# Shaping an antibody against an Enterobacterales regulatory protein

The binder, an antibody Fv, covers a surface of an Enterobacterales regulatory protein where two strands and their connecting loop lie beside helices. The patch mixes positively charged side chains with hydrophobic and polar ones.

Target sequence: METIRKILTRQEVKNILRIKADSSLQDMINAGKFPKGFKIGLRRVGWYEDEVLAWLKEREEEARGTAA

Starting design: VH: QVQLVQSGAEVKKPGASVKVSCKASGYNITFHDMHWVRQAPGQGLEWMGWIDPYNGDTNYAQKVQGRVTMTADTSTSTAYMDLRSLRSDDTAVYYCARWGIDGDDDVWGQGTTVTVSS VL: DIVMTQTPLSLSVTPGQPASISCKSSQSVVEPHGVNLLYWYLQKPGQPPQLLIYEASNRASGVPDRFSGSGSGTDFTLKISRVEAEDVGIYYCMQDYGDYNTFGQGTKVEIK

Predicted complex (target, then binder):
């Protein structure tokens, strides 16, 4: 049985990114700086947790410069 | 302020087609699905389908599958609903709508009356 | 398709009295995080529908607190604690569980 990937809600993404305002997350998505979520029904969006964490790790590495 | 403005009323004969437009302003239409809902006189709301203007993906209600085409033109920020092979029971007010995401409010067009009569 | 069944289809209410509308879905509308994907709309005469309740129990922005939603799974209720003249119209429930939506038949609320 494959492990089911955890799906984050919009609020959970904001919590992980330490963003309080919906407009801040939406601005990042609109600018192409954060991936667009996928549909959970037609009125909610979701993200795979592993992809959000990987994205965050890439941004932290860019901010500190690439180690070797 | 987000706004959806629809084309004017149409009178059609059975067998014809109608194409209703829905012009969006105040947001980028590629970030939100556009829904179409109709309401026959004295009747309830009937969901017709949605389009994702970013990639053109659609999903249509079974009752209109095969007779409806939904499209979007991102350069003019306009969505379209084309209903073919019209019958008298297609007489309705047709709404475009953008659903609110995660508790945001919806935005609805003003409605377009389509009358199909011989 | 998921069928949404509302009862009653019509209510005639004395101003200031409560009203209650039932909505039953033909299958569960709970998404994997436990959220009920059930929505309530009011269509006032001559207007497009407006969202009242999202995700079964949350009031949309600007909706008075006399409106409340409850229920889970397949059974949902909209309550108006004290009906006012401005509440007249047709109330619809809608499911958002699938990649499509379906509305209930509507419940007409009138003042007598």
């Amino acid at each position: 049985m494959e492990t089911i990937r955890k799906i984050l809600t919009r609020q959970e993404v904001k919590n992980i990114l330490r963003i309080k305002a919906d407009s801040s997350l939406q601005d990042m998505i609109n600018a192409g700086k954060f991936p667009k979520g996928f549909k959970i029904g037609l009125r909610r969006v979701g993200w795979y947790e592993d992809e959000v964490l990987a994205w965050l790790k890439e941004r932290e590495e860019e901010a500190r410069g690439t180690a070797a | 302020q987000v706004q959806l403005v629809q084309s004017g009323a149409e009178v059609k004969k059975p067998g014809a087609s109608v194409k209703v437009s829905c012009k969006a302003s105040g947001y980028n239409i590629t970030f939100h699905d556009m829904h179409w809902v109709r309401q026959a006189p004295g009747q309830g709301l009937e969901w017709m389908g949605w389009i994702d203007p970013y990639n053109g993906d659609t999903n249509y209600a079974q009752k209109v599958q095969g007779r409806v085409t939904m499209t979007a033109d991102t350069s003019t920020s306009t969505a379209y609903m084309d209903l073919r092979s019209l019958r008298s029971d297609d007489t309705a007010v047709y709404y475009c709508a953008r659903w609110g995401i995660d508790g945001d409010d919806d935005v609805w067009g003003q409605g377009t009356t389509v009358t199909v009569s011989s | 398709d998921i069928v949404m069944t509302q009862t009653p289809l019509s209510l005639s209410v004395t101003p200031g009295q409560p009203a209650s509308i039932s909505c039953k879905s033909s299958q569960s509308v709970v998404e994997p995080h436990g959220v009920n994907l059930l929505y309530w709309y009011l269509q006032k005469p001559g207007q497009p529908p407006q969202l009242l309740i999202y995700e079964a129990s949350n009031r949309a922005s600007g909706v008075p607190d006399r409106f409340s939603g409850s229920g889970s799974g397949t059974d949902f209720t909209l309550k108006i604690s004290r009906v006012e003249a401005e509440d007249v119209g047709i109330y619809y429930c809608m499911q958002d569980y699938g990649d499509y939506n379906t509305f209930g038949q509507g419940t007409k609320v009138e003042i007598k």

The structures here are predictions, and every change in binding is a computational model's judgment of them, not a measurement. Binder residues carry H: for the heavy chain or L: for the light chain, while target residues have no prefix. Numbering is sequential along each chain. Each trial is made from, and compared with, the best design so far, called the working design.

## Trial 1

What does L:Y100S do in CDR-L3?

Result: It is predicted to be harmful. The tyrosine only grazes target Leu42, yet the serine variant cannot be placed reliably. So faint a contact does not explain the loss.

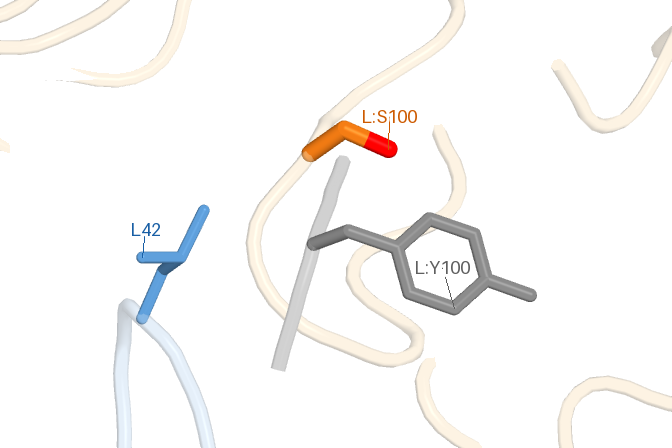
L:Y100S beside target Leu42, with the old side chain gray, the new one orange and the target blue. Dashes in these pictures mark polar contacts in a single prediction; the description keeps to bonds found in a majority of the models.

## Trial 2

What if two acids turn hydrophobic, through L:E55L in CDR-L2 and L:D96I in CDR-L3?

Result: The variant is predicted to bind far worse. L:Glu55 forms a salt bridge with Arg44, and L:Asp96 hydrogen-bonds to the backbone of Leu42 and Arg43. Hydrocarbon side chains can do neither, which may be why no dependable pose emerges.

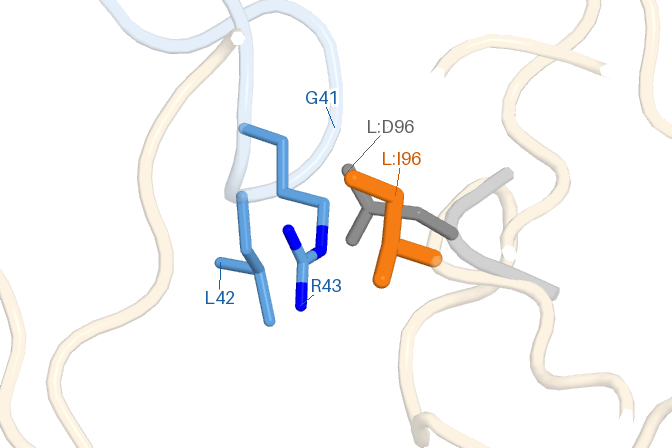
L:D96I, laid onto the earlier pose, near target Gly41, Leu42 and Arg43.

## Trial 3

Does shortening a CDR-L1 acid with L:E31D matter?

Result: The variant is inferior by the score. L:Glu31 rests against Ile40. Aspartate keeps the charge but may lack the reach, although its position is uncertain.

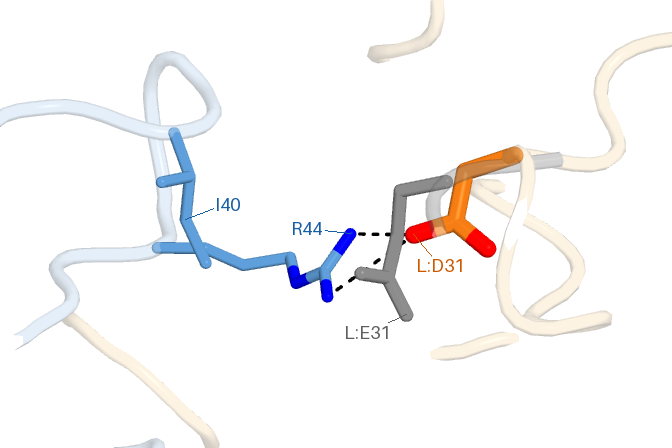
L:E31D with target Ile40 and Arg44.

## Trial 4

How do two small enlargements fare, L:V35I in CDR-L1 and L:D96E?

Result: Predicted binding is worse. L:Val35 lies against Arg44, while L:Asp96 fits along Gly41, Leu42 and Arg43. Extra carbons might crowd this region, but the variant has no trustworthy structure to confirm it.

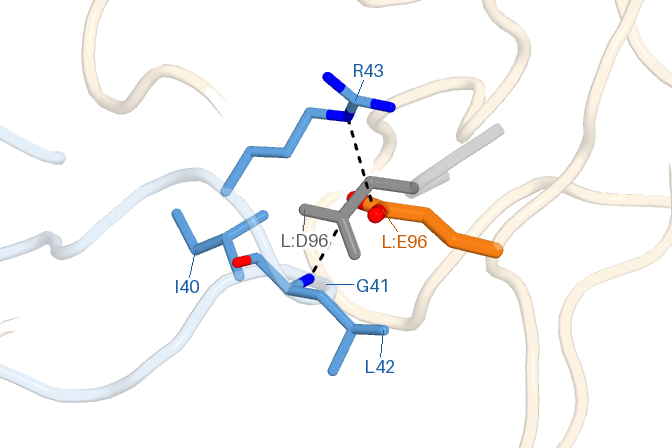
L:D96E beside target Ile40 through Arg43.

## Trial 5

What follows from pairing H:F31L in CDR-H1 with L:G98D in CDR-L3?

Result: The pair is predicted to be very harmful. H:Phe31 leans on Asn30, and L:Gly98 just brushes Gly41 and Leu42. The model cannot settle the variant's placement; losing the ring, adding an acid beside the target loop, or both could be responsible.

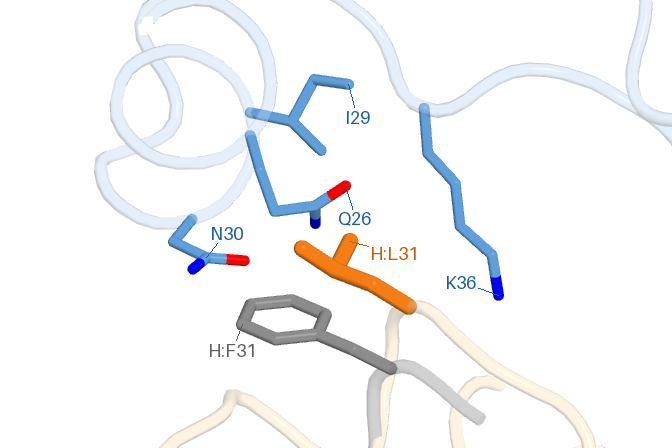
H:F31L among target Gln26, Ile29, Asn30 and Lys36.

## Trial 6

What about L:H33N in CDR-L1 together with L:G98W?

Result: They are predicted to be harmless but bring no clear gain, so the working design stays. Asparagine preserves the histidine's hydrogen bond to the Ile7 backbone, though not its packing. Tryptophan, for all its size, only skims Gly41 and Leu42, as glycine does.

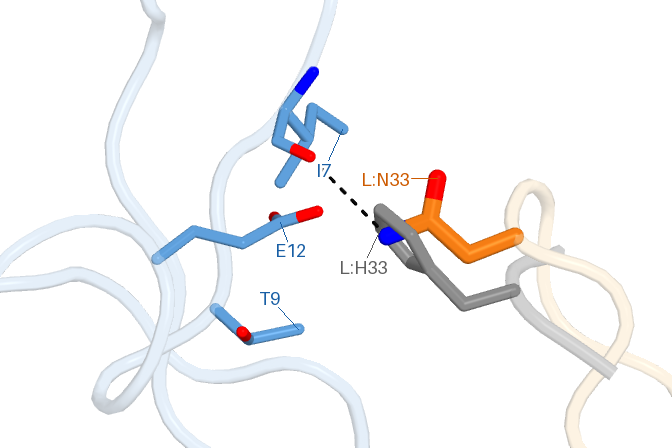
L:H33N near target Ile7, Thr9 and Glu12.

## Trial 7

What does adding a hydroxyl through H:F31Y do?

Result: The variant is predicted to bind better and becomes the working design. Where phenylalanine touches Asn30, tyrosine lies against Ser23 and Gln26 and hydrogen-bonds to Asp27. A ring with a polar tip appears to suit this polar helix face.

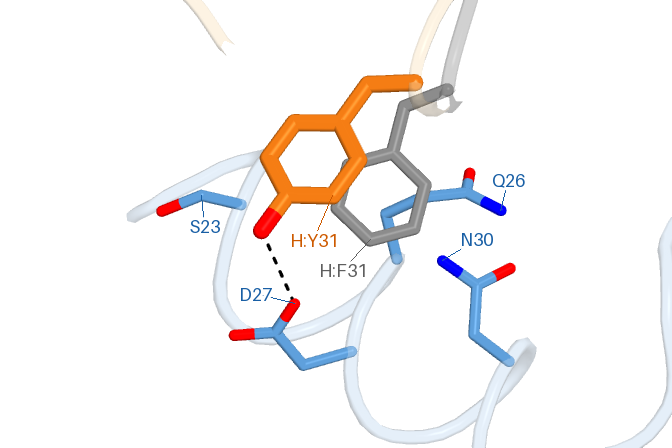
H:F31Y with target Ser23, Gln26, Asp27 and Asn30, the old binder laid onto the new pose.

## Trial 8

With H:Tyr31 in place, how does L:Y100S fare?

Result: It is again inferior by the score. Both tyrosine and serine make only marginal contact with Leu42, so the contacts leave the cause open.

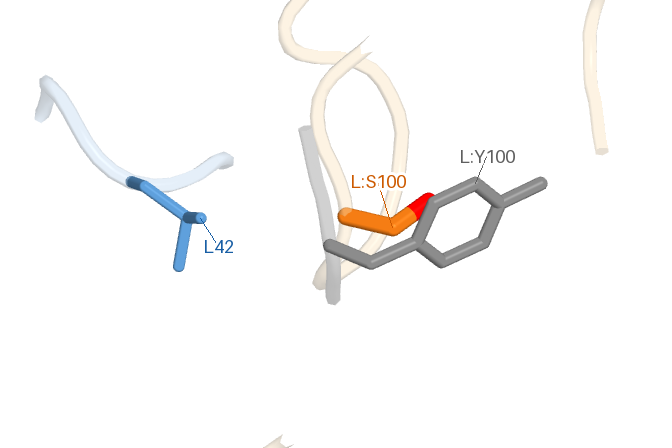
L:Y100S next to target Leu42.

## Trial 9

What happens when L:Y39E puts an acid into CDR-L1?

Result: Binding is predicted to be much worse. L:Tyr39 packs against Arg43, and the glutamate variant yields no convincing complex. The arginine may need a broad ring to rest on here more than another opposite charge.

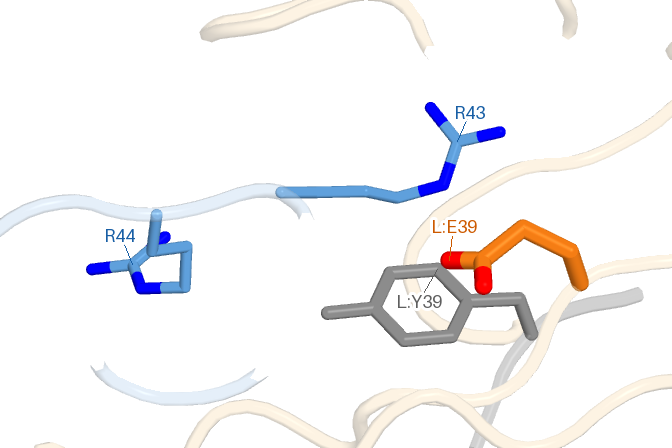
L:Y39E beside target Arg43 and Arg44.

## Trial 10

How does a flexible amide compare with the ring in H:Y31Q?

Result: The replacement is predicted to be harmful. Glutamine still touches Gln26 but loses Ser23 and the hydrogen bond to Asp27. Elsewhere, L:Glu31 leaves Ile40. Polarity alone seems a poor substitute for tyrosine's shape and reach.

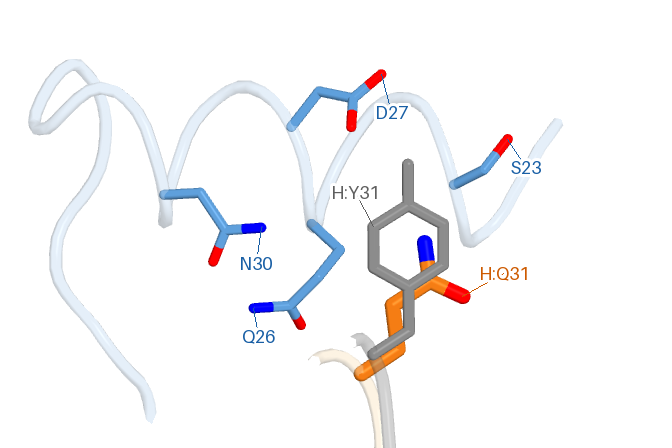
H:Y31Q facing target Ser23, Gln26, Asp27 and Asn30.

## Trial 11

What comes of H:Y54N in CDR-H2 plus L:N101G in CDR-L3?

Result: The pair is superior by the score and is carried forward. H:Asn54 hydrogen-bonds to Asn30 itself, where tyrosine bonds to its backbone, and H:Thr30 gains hydrogen bonds to the same residue. L:Gly101, like the asparagine before it, hardly meets Leu42.

H:Tyr31 adds packing against Asp27, while H:Trp50 leaves Leu42, L:Glu55 stops packing against Arg44, and H:Asp102 loses its backbone bond to Arg43. A closer hold on the helix may outweigh these losses, but neither replacement can be credited alone.

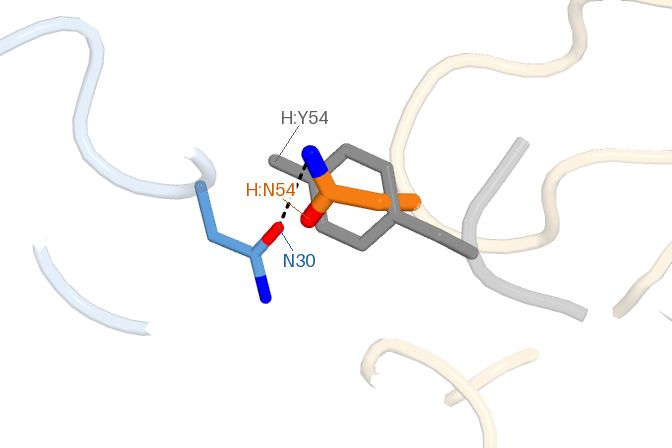
H:Y54N at target Asn30.

## Trial 12

What is the combined effect of H:N54Y, H:G100K in CDR-H3, and L:Y100S?

Result: Together they are predicted to be helpful, and all enter the working design. H:Tyr54 bonds to the Asn30 backbone again, and H:Asp102 regains its backbone bond to Arg43. H:Lys100 scarcely reaches Arg43 and L:Ser100 scarcely reaches Leu42, just like their predecessors.

Since L:Y100S alone is unfavorable in earlier backgrounds, its cost may be outweighed here or altered by neighboring L:Gly101. The contacts cannot tell which.

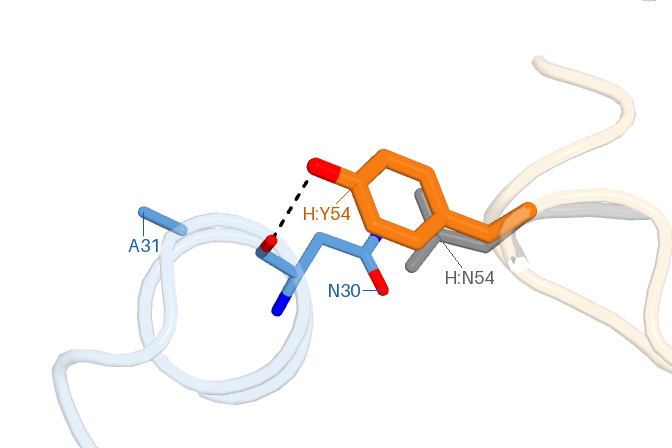
H:N54Y near target Asn30 and Ala31.

## Trial 13

How does the design respond to L:L37W in CDR-L1 with L:D96K?

Result: It is far inferior by the score. L:Leu37 sits against Arg44, and L:Asp96 now has a salt bridge to Arg43 alongside its bonds to the target backbone. Lysine would probably repel that arginine, and tryptophan may crowd its neighbor, though the variant's arrangement is unresolved.

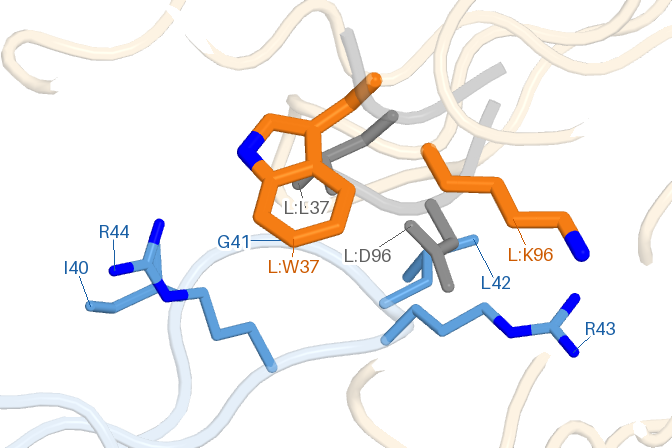
L:D96K and L:L37W along target Ile40 through Arg44.

## Trial 14

What if H:W50E and H:Y54S in CDR-H2 accompany L:M94Y in CDR-L3?

Result: This set is predicted to bind worse. H:Glu50 swaps tryptophan's packing against Lys39 for a salt bridge and touches Leu42, but H:Ser54 gives up the bond to the Asn30 backbone. L:Tyr94 remains peripheral, like the methionine.

Also lost are H:Trp99 against Leu42, L:Pro32 against Ile7, and the bond from L:Asp96 to the Arg43 backbone. The new salt bridge apparently cannot cover these costs.

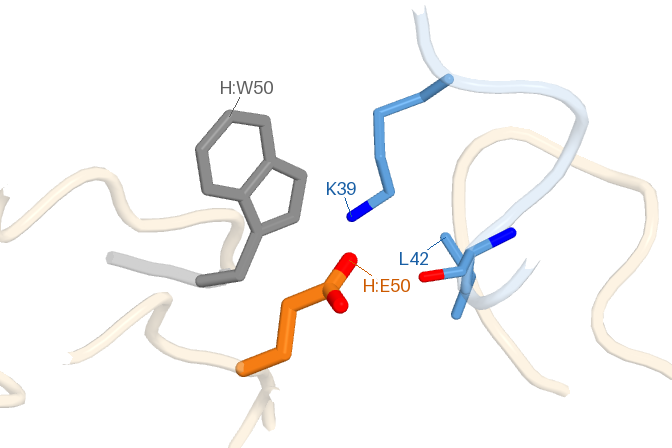
H:W50E with target Lys39 and Leu42.

## Trial 15

Where do H:D57N in CDR-H2, L:D96E and L:G98S lead?

Result: The combination is predicted to be harmful. Neutralizing H:Asp57 removes its salt bridge to Lys36. L:Glu96 keeps the charge pairing with Arg43 but loses the bond to its backbone, and L:Ser98 lacks glycine's backbone bonds to Ile40 and Leu42.

H:Ile101 gains contact with Val45, but H:Thr30 loses its bond to Asn30, and L:Glu31 its packing against Ile40 and Arg44. Even mild replacements seem able to disturb precise geometry.

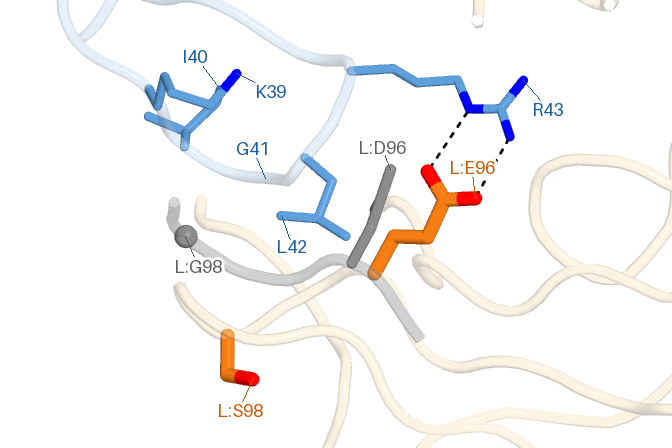
L:D96E and L:G98S along target Lys39 through Arg43.

## Trial 16

What do H:I101V in CDR-H3, L:V35L and L:L37K do together?

Result: The variant is predicted to bind far worse. H:Ile101 nestles against Arg10 and Arg43, while L:Val35 and L:Leu37 meet Arg44. No reliable pose remains. A positive charge beside Arg44 is a plausible cause, but altered packing could also contribute.

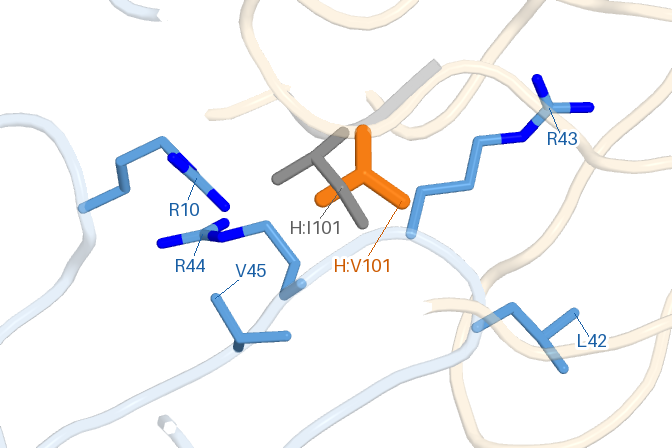
H:I101V near target Arg10 and Leu42 through Val45.

## The resulting design

The design from trial 12 is the best overall, and is far superior to the start by the score. It carries H:F31Y, H:G100K, L:Y100S and L:N101G, and its interface is predicted with moderate confidence.

Final design: VH: QVQLVQSGAEVKKPGASVKVSCKASGYNITYHDMHWVRQAPGQGLEWMGWIDPYNGDTNYAQKVQGRVTMTADTSTSTAYMDLRSLRSDDTAVYYCARWKIDGDDDVWGQGTTVTVSS VL: DIVMTQTPLSLSVTPGQPASISCKSSQSVVEPHGVNLLYWYLQKPGQPPQLLIYEASNRASGVPDRFSGSGSGTDFTLKISRVEAEDVGIYYCMQDYGDSGTFGQGTKVEIK

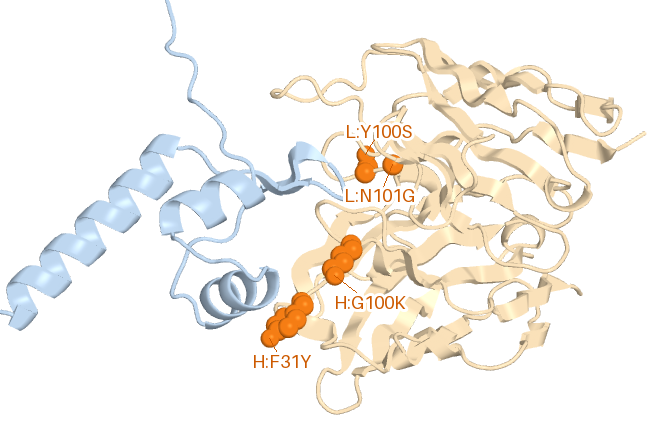
The whole final complex, with the target pale blue, the binder pale orange and side chains that differ from the start as orange spheres.

## What this target wants

The predictions favor a close fit around target Leu42, Arg43 and Arg44. That means a short acid at L:Asp96, an acid at L:Glu55, a ring at L:Tyr39, and aliphatic side chains at L:Val35, L:Leu37 and H:Ile101. L:Gly98 supplies backbone bonds, and L:Glu31 is preferred to the shorter aspartate.

On the helix, the predictions favor H:Tyr31 over phenylalanine or glutamine, along with a hydrogen-bonding tyrosine or asparagine at H:54. The acids H:Asp33, H:Asp52 and H:Asp57 pair with the target's lysines.

They disfavor removing the paired acids, placing lysine at L:37 or L:96, and trading the L:Tyr39 ring for a charge. Much of this evidence comes from combined replacements, so the advice is firmest for H:31, L:31 and L:39, each tested alone.